# Nanobody changes at the surface of a Nitrospirota ATP-binding protein

The target was an ATP-binding protein from Nitrospirota, or possibly one domain of it. The site comprised a helical surface bearing both charged and hydrophobic side chains, together with an adjoining loop. The binder was a 118-residue nanobody, numbered sequentially rather than by an antibody scheme. All structures and binding effects were computed; none was measured.

Target sequence: MKETLLEIPSHPKYLSVVRSVIKKLCEIFNVEDSITEDLKLAVDEACTNIIRHAYRDDFTRKISIRLRVSRRRFQAIIEDDGEQTPEQALRGRDLDDVRPGGLGMHFIKKTFDEVRYERHKDINRLTLSREL

Starting nanobody: EVQLQESGGGLVQAGGSLRLSCAASGSISSLYILGWYRQAPGKQREVVAVIMGTSFTFYVDSVKGRFTISRDNAKNTVYLQMNSLKPEDTAVYYCNVYNMDDGYTEEWGKGTLVTVSS

Predicted structure:
């Protein structure tokens, strides 16, 4: 699978760039529009979680996003060097928190067949995969 | 900027039904996170139901199976169908939109009171 690599600043205003790239890649592989919109939103929520929780709204950091798209599969590999995400946030159970973070994880898990979160040394890696 | 207006609240007896509506002043896209929240007297505001993307819905456990959130994009309106109402559902209900498309702006309605009598 060919890979598109993005590195963006950890500020919400740059997430529209990520969404645009996802839209274009999905168009290239004729992914259904409703699926494309869900993928854009789910990756956006993942990046928002990094900005808010891993970086604690430090907008001077970076997020690395690798996108692998084919006719059969979509994969996003999202990396940051921030704080490790707490287990509770990964489950998305805290409904008293800021809305996007807590509810976004539930949406991410609905959108993808595989959601894997790993920490290696100082790098967090979130891998999101689904069949198309 | 989206402005929100709730309607449909009122007094209803336990076991009854109400449908809340939230009219938005502009187009609602799939990049909006749309929700209903409620605040009972002396309590913190809590989520009731959320709709995200094209088909994802979430409900707090206390309303699951009784309440249904839906959207009508042609009318720029979000609905909350509330069935089998209980006195514990008494609260001011707020519509909320969180717009991911324009830098994560959030808008709240002014709220509509729902009172469920025993």
């Amino acid at each position: 699978m060919k890979e598109t690599l993005l590195e963006i600043p950890s500020h919400p205003k740059y997430l529209s760039v990520v969404r645009s790239v996802i839209k274009k890649l999905c168009e290239i592989f004729n992914v259904e529009d409703s699926i494309t919109e869900d993928l854009k939103l789910a990756v956006d929520e993942a990046c928002t979680n990094i900005i808010r929780h891993a970086y604690r709204d430090d907008f001077t950091r970076k997020i690395s996003i690798r996108l692998r798209v084919s006719r059969r599969r979509f994969q996003a590999i999202i990396e940051d060097d921030g704080e490790q995400t707490p287990e509770q946030a990964l489950r998305g159970r805290d409904l008293d928190d800021v809305r996007p973070g807590g509810l976004g994880m539930h949406f991410i898990k609905k959108t993808f067949d595989e959601v894997r979160y790993e920490r290696h040394k100082d790098i967090n890696r979130l891998t999101l995969s689904r069949e198309l | 900027e989206v402005q929100l207006q709730e309607s449909g609240g009122g007094l209803v007896q336990a076991g009854g039904s109400l449908r809340l509506s939230c009219a938005a002043s502009g187009s609602i896209s799939s990049l909006y996170i749309l929700g209903w929240y409620r605040q009972a007297p002396g309590k913190q505001r809590e989520v009731v139901a959320v709709i995200m993307g094209t088909s994802f819905t979430f409900y707090v456990d206390s309303v699951k199976g009784r309440f249904t959130i839906s959207r009508d994009n042609a009318k720029n309106t979000v609905y909350l169908q509330m069935n089998s109402l209980k006195p514990e559902d008494t609260a001011v209900y707020y519509c909320n939109v969180y717009n991911m498309d324009d830098g994560y702006t959030e808008e709240w309605g002014k709220g509509t009171l729902v009172t469920v009598s025993s």

## Aromatic side chains and their neighbours

In the first trial, I33G+F58R+Y104K was predicted to be detrimental to binding. Binder F58 had rested against target L95 and L103, while binder Y104 had touched target P12 and L15 and hydrogen-bonded to D44 and T48. The variant could not be placed reliably, leaving the cause unresolved.

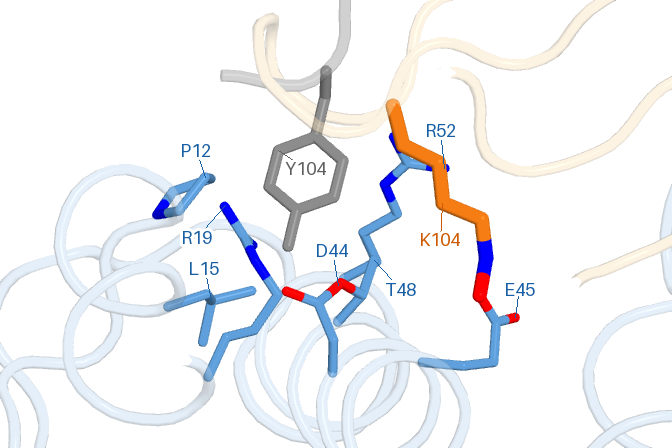
Y104K near target P12, D44 and T48, with the old side chain gray, the new one orange and target residues blue. The close-ups each come from a single predicted structure, whose polar contacts are dashed; the text counts only contacts that most of the models share.

Against the best design so far, still the starting nanobody, G53S+Y104F was computed to bind more weakly. Serine added bulk beside target D38, L41 and F107, and phenylalanine lacked the tyrosine hydroxyl. Either could have mattered, and the binding geometry was again uncertain.

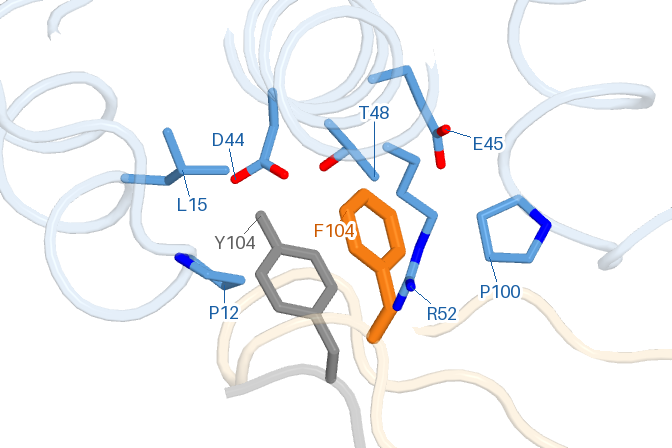
Y104F laid onto the earlier design's pose, near target P12, D44 and T48.

## CDR3, CDR2 and the target loop

D102K+E106M merited a look because it improved predicted binding. Binder E106 had only grazed target R99, whereas methionine lay against P100, a suitable nonpolar partner. Position 102 made no lasting contact with either side chain. Elsewhere, binder Y32 gained contact with target L41 and binder S30 lost its hydrogen bond to target E37. Both changes were carried forward, their contributions unseparated.

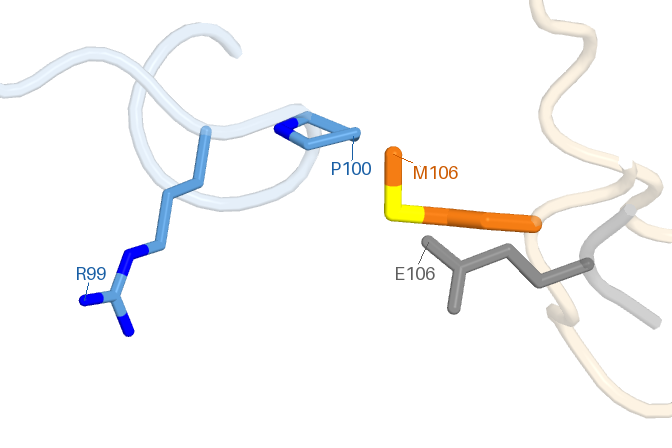
E106M beside target R99 and P100.

For binding to the target, F58Y was predicted to be neutral. The ring stayed against target L103 and gained a hydrogen bond to the L95 backbone, but gave up nonpolar contact with L95 and V98. These effects may have cancelled, and phenylalanine was retained.

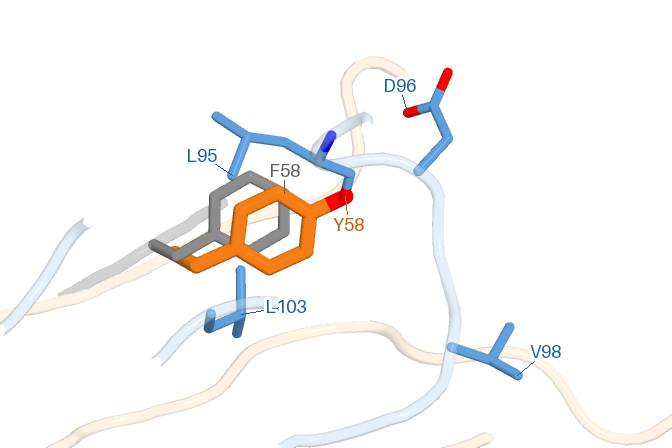
F58Y among target L95, V98 and L103.

Compared with the best design so far, Y98R gave stronger predicted binding. Tyrosine had leaned on target P100; arginine instead formed a salt bridge with E45, suggesting that this acidic surface suited a positive charge. The nanobody also shifted, bringing its Y37 against target P100 and its S55 into a hydrogen bond with target D38, while its Y104 lost the bond to target D44. The change was kept.

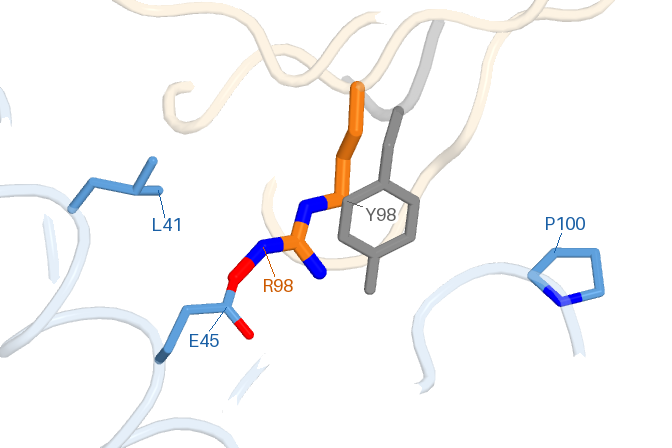
Y98R near target L41, E45 and P100.

## CDR2 packing and CDR3 charges

M52L+T54S was notable for impairing predicted binding. Leucine still met target L103 and F107 but no longer reached E45. Serine preserved the hydrogen bonds to target D38, yet lost threonine's packing against S34 and D38 and its bond to the S34 backbone. Binder S55 also lost its bond to target D38. The shorter side chains probably fitted less snugly.

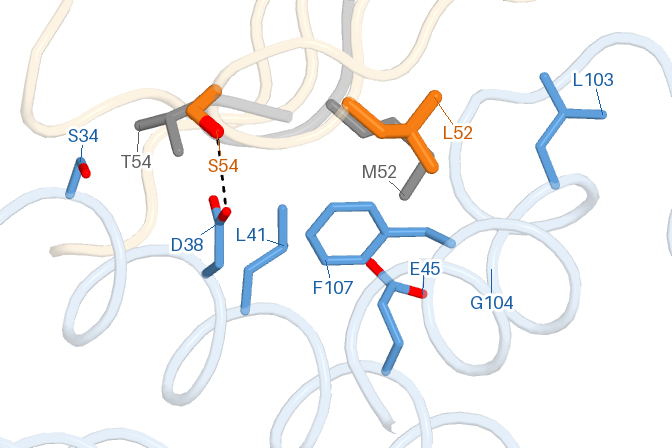
M52L+T54S with target S34, D38, E45, L103 and F107.

G53R+F58L was predicted to be highly detrimental to binding, and no dependable binding geometry emerged. Arginine may have crowded the space that glycine left beside target D38, L41 and F107, while leucine offered L95 and L103 less surface than the aromatic ring had.

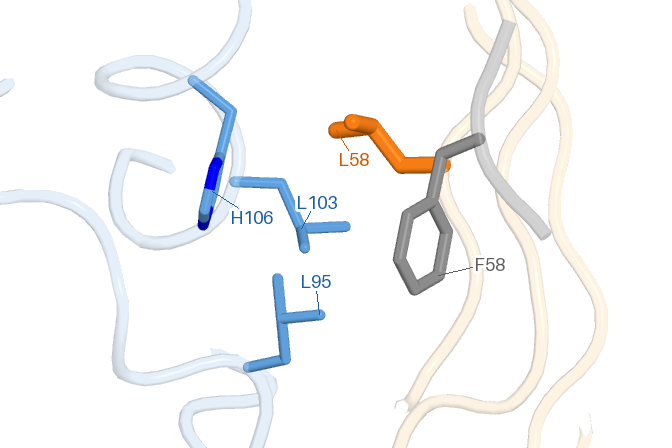
F58L near target L95, L103 and H106.

Relative to the best design so far, R98L weakened computed binding. The salt bridge to target E45 disappeared, and leucine found no stable partner. Binder Y104 regained its hydrogen bond to target D44, but several other contacts were lost. Together with Y98R, this suggested that position 98 benefited from charge complementarity more than hydrophobic bulk.

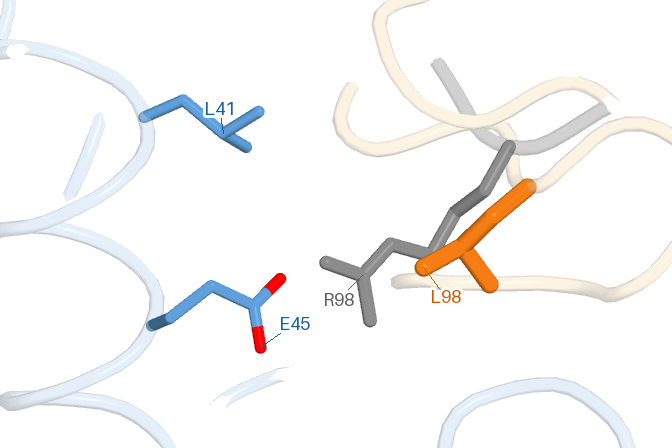
R98L beside target L41 and E45.

V50L+M52R+M106Q deserved attention because it greatly impaired predicted binding. Binder V50 and M52 had both covered target L103, with M52 also meeting F107 and E45; binder M106 by then had no persistent contact. A charged arginine on this largely hydrophobic patch was a plausible cause, but the variant's placement was too uncertain to tell.

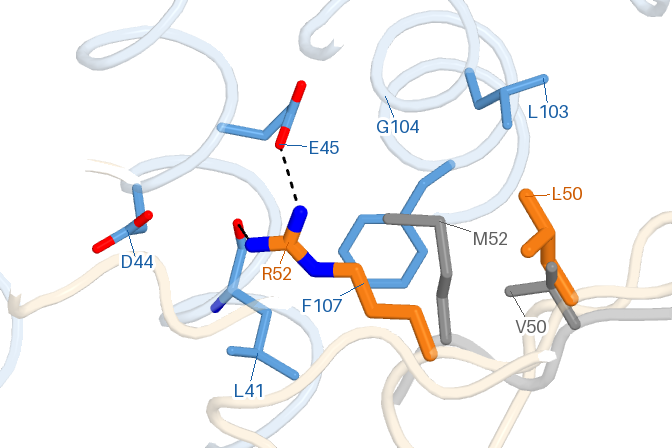
V50L and M52R near target E45, L103 and F107.

For binding to the target, F58M+D101H was computed to be strongly detrimental. Methionine preserved contact with target L95 and L103 and added H106. Histidine, however, replaced the salt bridge between binder D101 and target R19 with a hydrogen bond, and binder M100 lost its packing against that arginine. Losing the charge pair may have been costly, although neither change was tested alone.

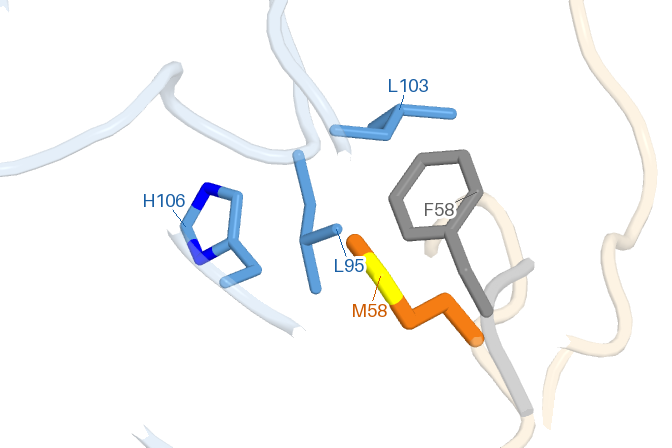
F58M against target L95, L103 and H106.

## Around the target's acidic helix

Set against the best design so far, I33T+Y104Q+T105K was predicted to bind more strongly. Binder Y104 had lain against target P12, T48 and R52. Glutamine kept the T48 contact and hydrogen-bonded to both D44 and E45, which plausibly suited these carboxylates better. Threonine loosened position 33's contact with target L41, position 105 remained without a steady partner, and binder R45 gained contact with target P100. All three changes were adopted, with the credit shared.

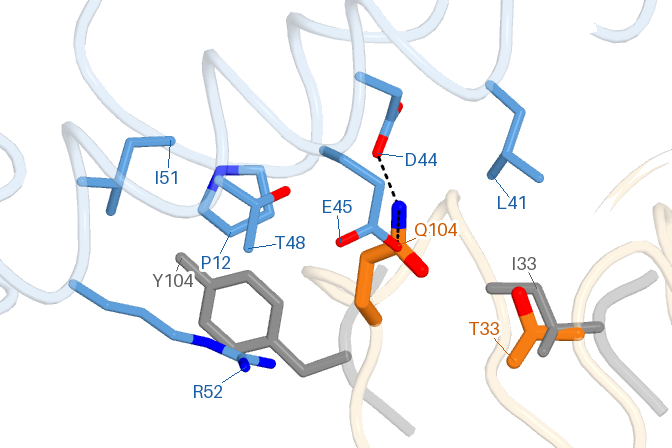
I33T and Y104Q near target L41, D44, E45 and T48.

G53A was informative because it impaired predicted binding with a single methyl group. Alanine pressed against target D38 and F107, which glycine had only skimmed. Meanwhile, binder S55 lost its hydrogen bond to target D38, and binder V47 its backbone bond to target V98. Even this small side chain may have disturbed the nanobody's seating, consistent with the earlier serine and arginine variants.

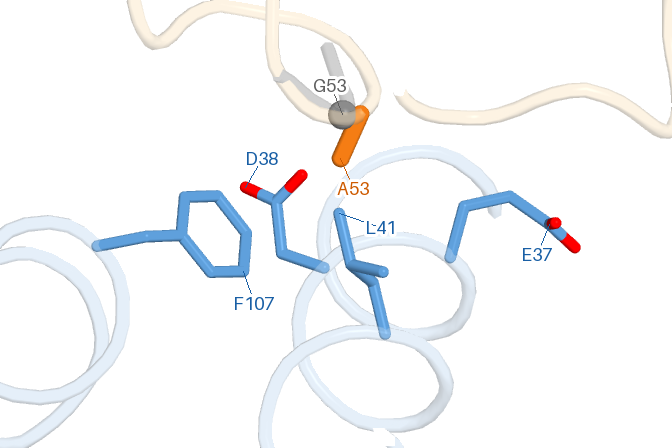
G53A beside target D38, L41 and F107.

N99D was predicted to be beneficial for binding. Neither asparagine nor aspartate made a sustained target contact, and binder Y32 lost its hydrogen bond to target E37 and its packing against L41. The contacts did not explain the gain. The change was carried forward.

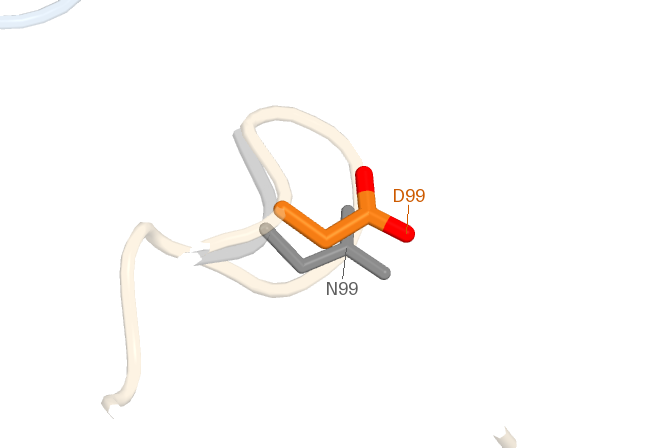
N99D, with no target residue close enough to be drawn.

## The methionines of CDR2 and CDR3

Versus the best design so far, M52W gave much weaker predicted binding. Tryptophan kept contact with target F107 but exchanged E45 and L103 for L41 and A42, and binder V50 also lost L103. Despite new contacts from binder F56 and F58, the bulky ring appeared to fit less well than flexible methionine.

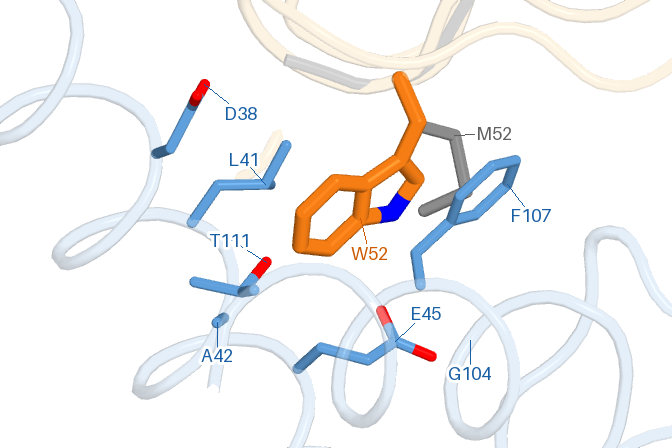
M52W among target L41, A42, E45 and F107.

F58M+M100T+K105Y warranted a look because it sharply impaired predicted binding. Binder M100 had spanned target R19, L41 and D44; threonine made only a backbone hydrogen bond to R19. Methionine at binder position 58 traded target L103 for H106, and the new tyrosine reached P100 and G101. The nanobody shifted and lost its backbone bonds with target V98 and S34. No single change could be blamed.

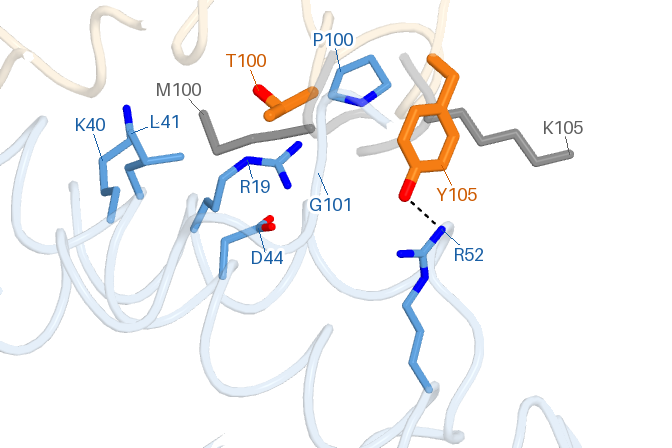
M100T and K105Y near target R19, L41, D44, P100 and G101.

For binding to the target, M100F was computed to be detrimental. Phenylalanine still lay against target L41 and D44 but lost R19, suggesting that a rigid ring followed this surface less closely than methionine.

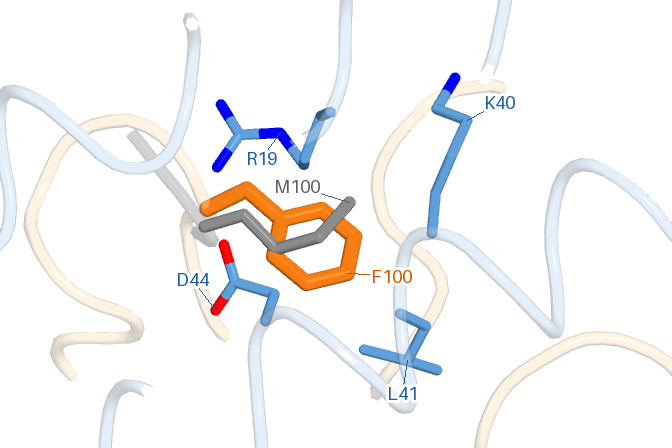
M100F beside target R19, L41 and D44.

## The interface as a whole

The best design overall combined I33T, Y98R, N99D, D102K, Y104Q, T105K and E106M. It was predicted to bind far better than the starting nanobody, with a confidently modelled interface.

Final nanobody: EVQLQESGGGLVQAGGSLRLSCAASGSISSLYTLGWYRQAPGKQREVVAVIMGTSFTFYVDSVKGRFTISRDNAKNTVYLQMNSLKPEDTAVYYCNVRDMDKGQKMEWGKGTLVTVSS

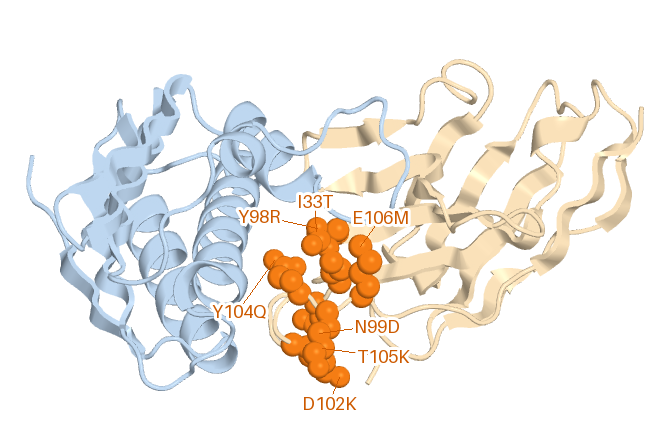
The final complex, with the target pale blue, the binder pale orange and side chains that differ from the start as orange spheres.

The predictions favored matched polar groups along the target's helices: binder R98 against target E45, binder Q104 against target D44 and E45, binder D101 against target R19, and binder T54 and S55 against target D38. Evidence was most direct for R98, which was tested alone.

They also favored closely fitted hydrophobic side chains: binder V50, M52, F56 and an aromatic residue at 58 over target L95, L103 and F107, and flexible binder M100 across target R19, L41 and D44. Framework residues Y37, R45 and V47 held the target loop at V98 and P100, while binder D99 was favored for reasons that remained unclear. The predictions argued against adding a side chain at binder position 53, placing large rings at 52 or 100, or replacing the positive charge at 98 with a hydrophobic group.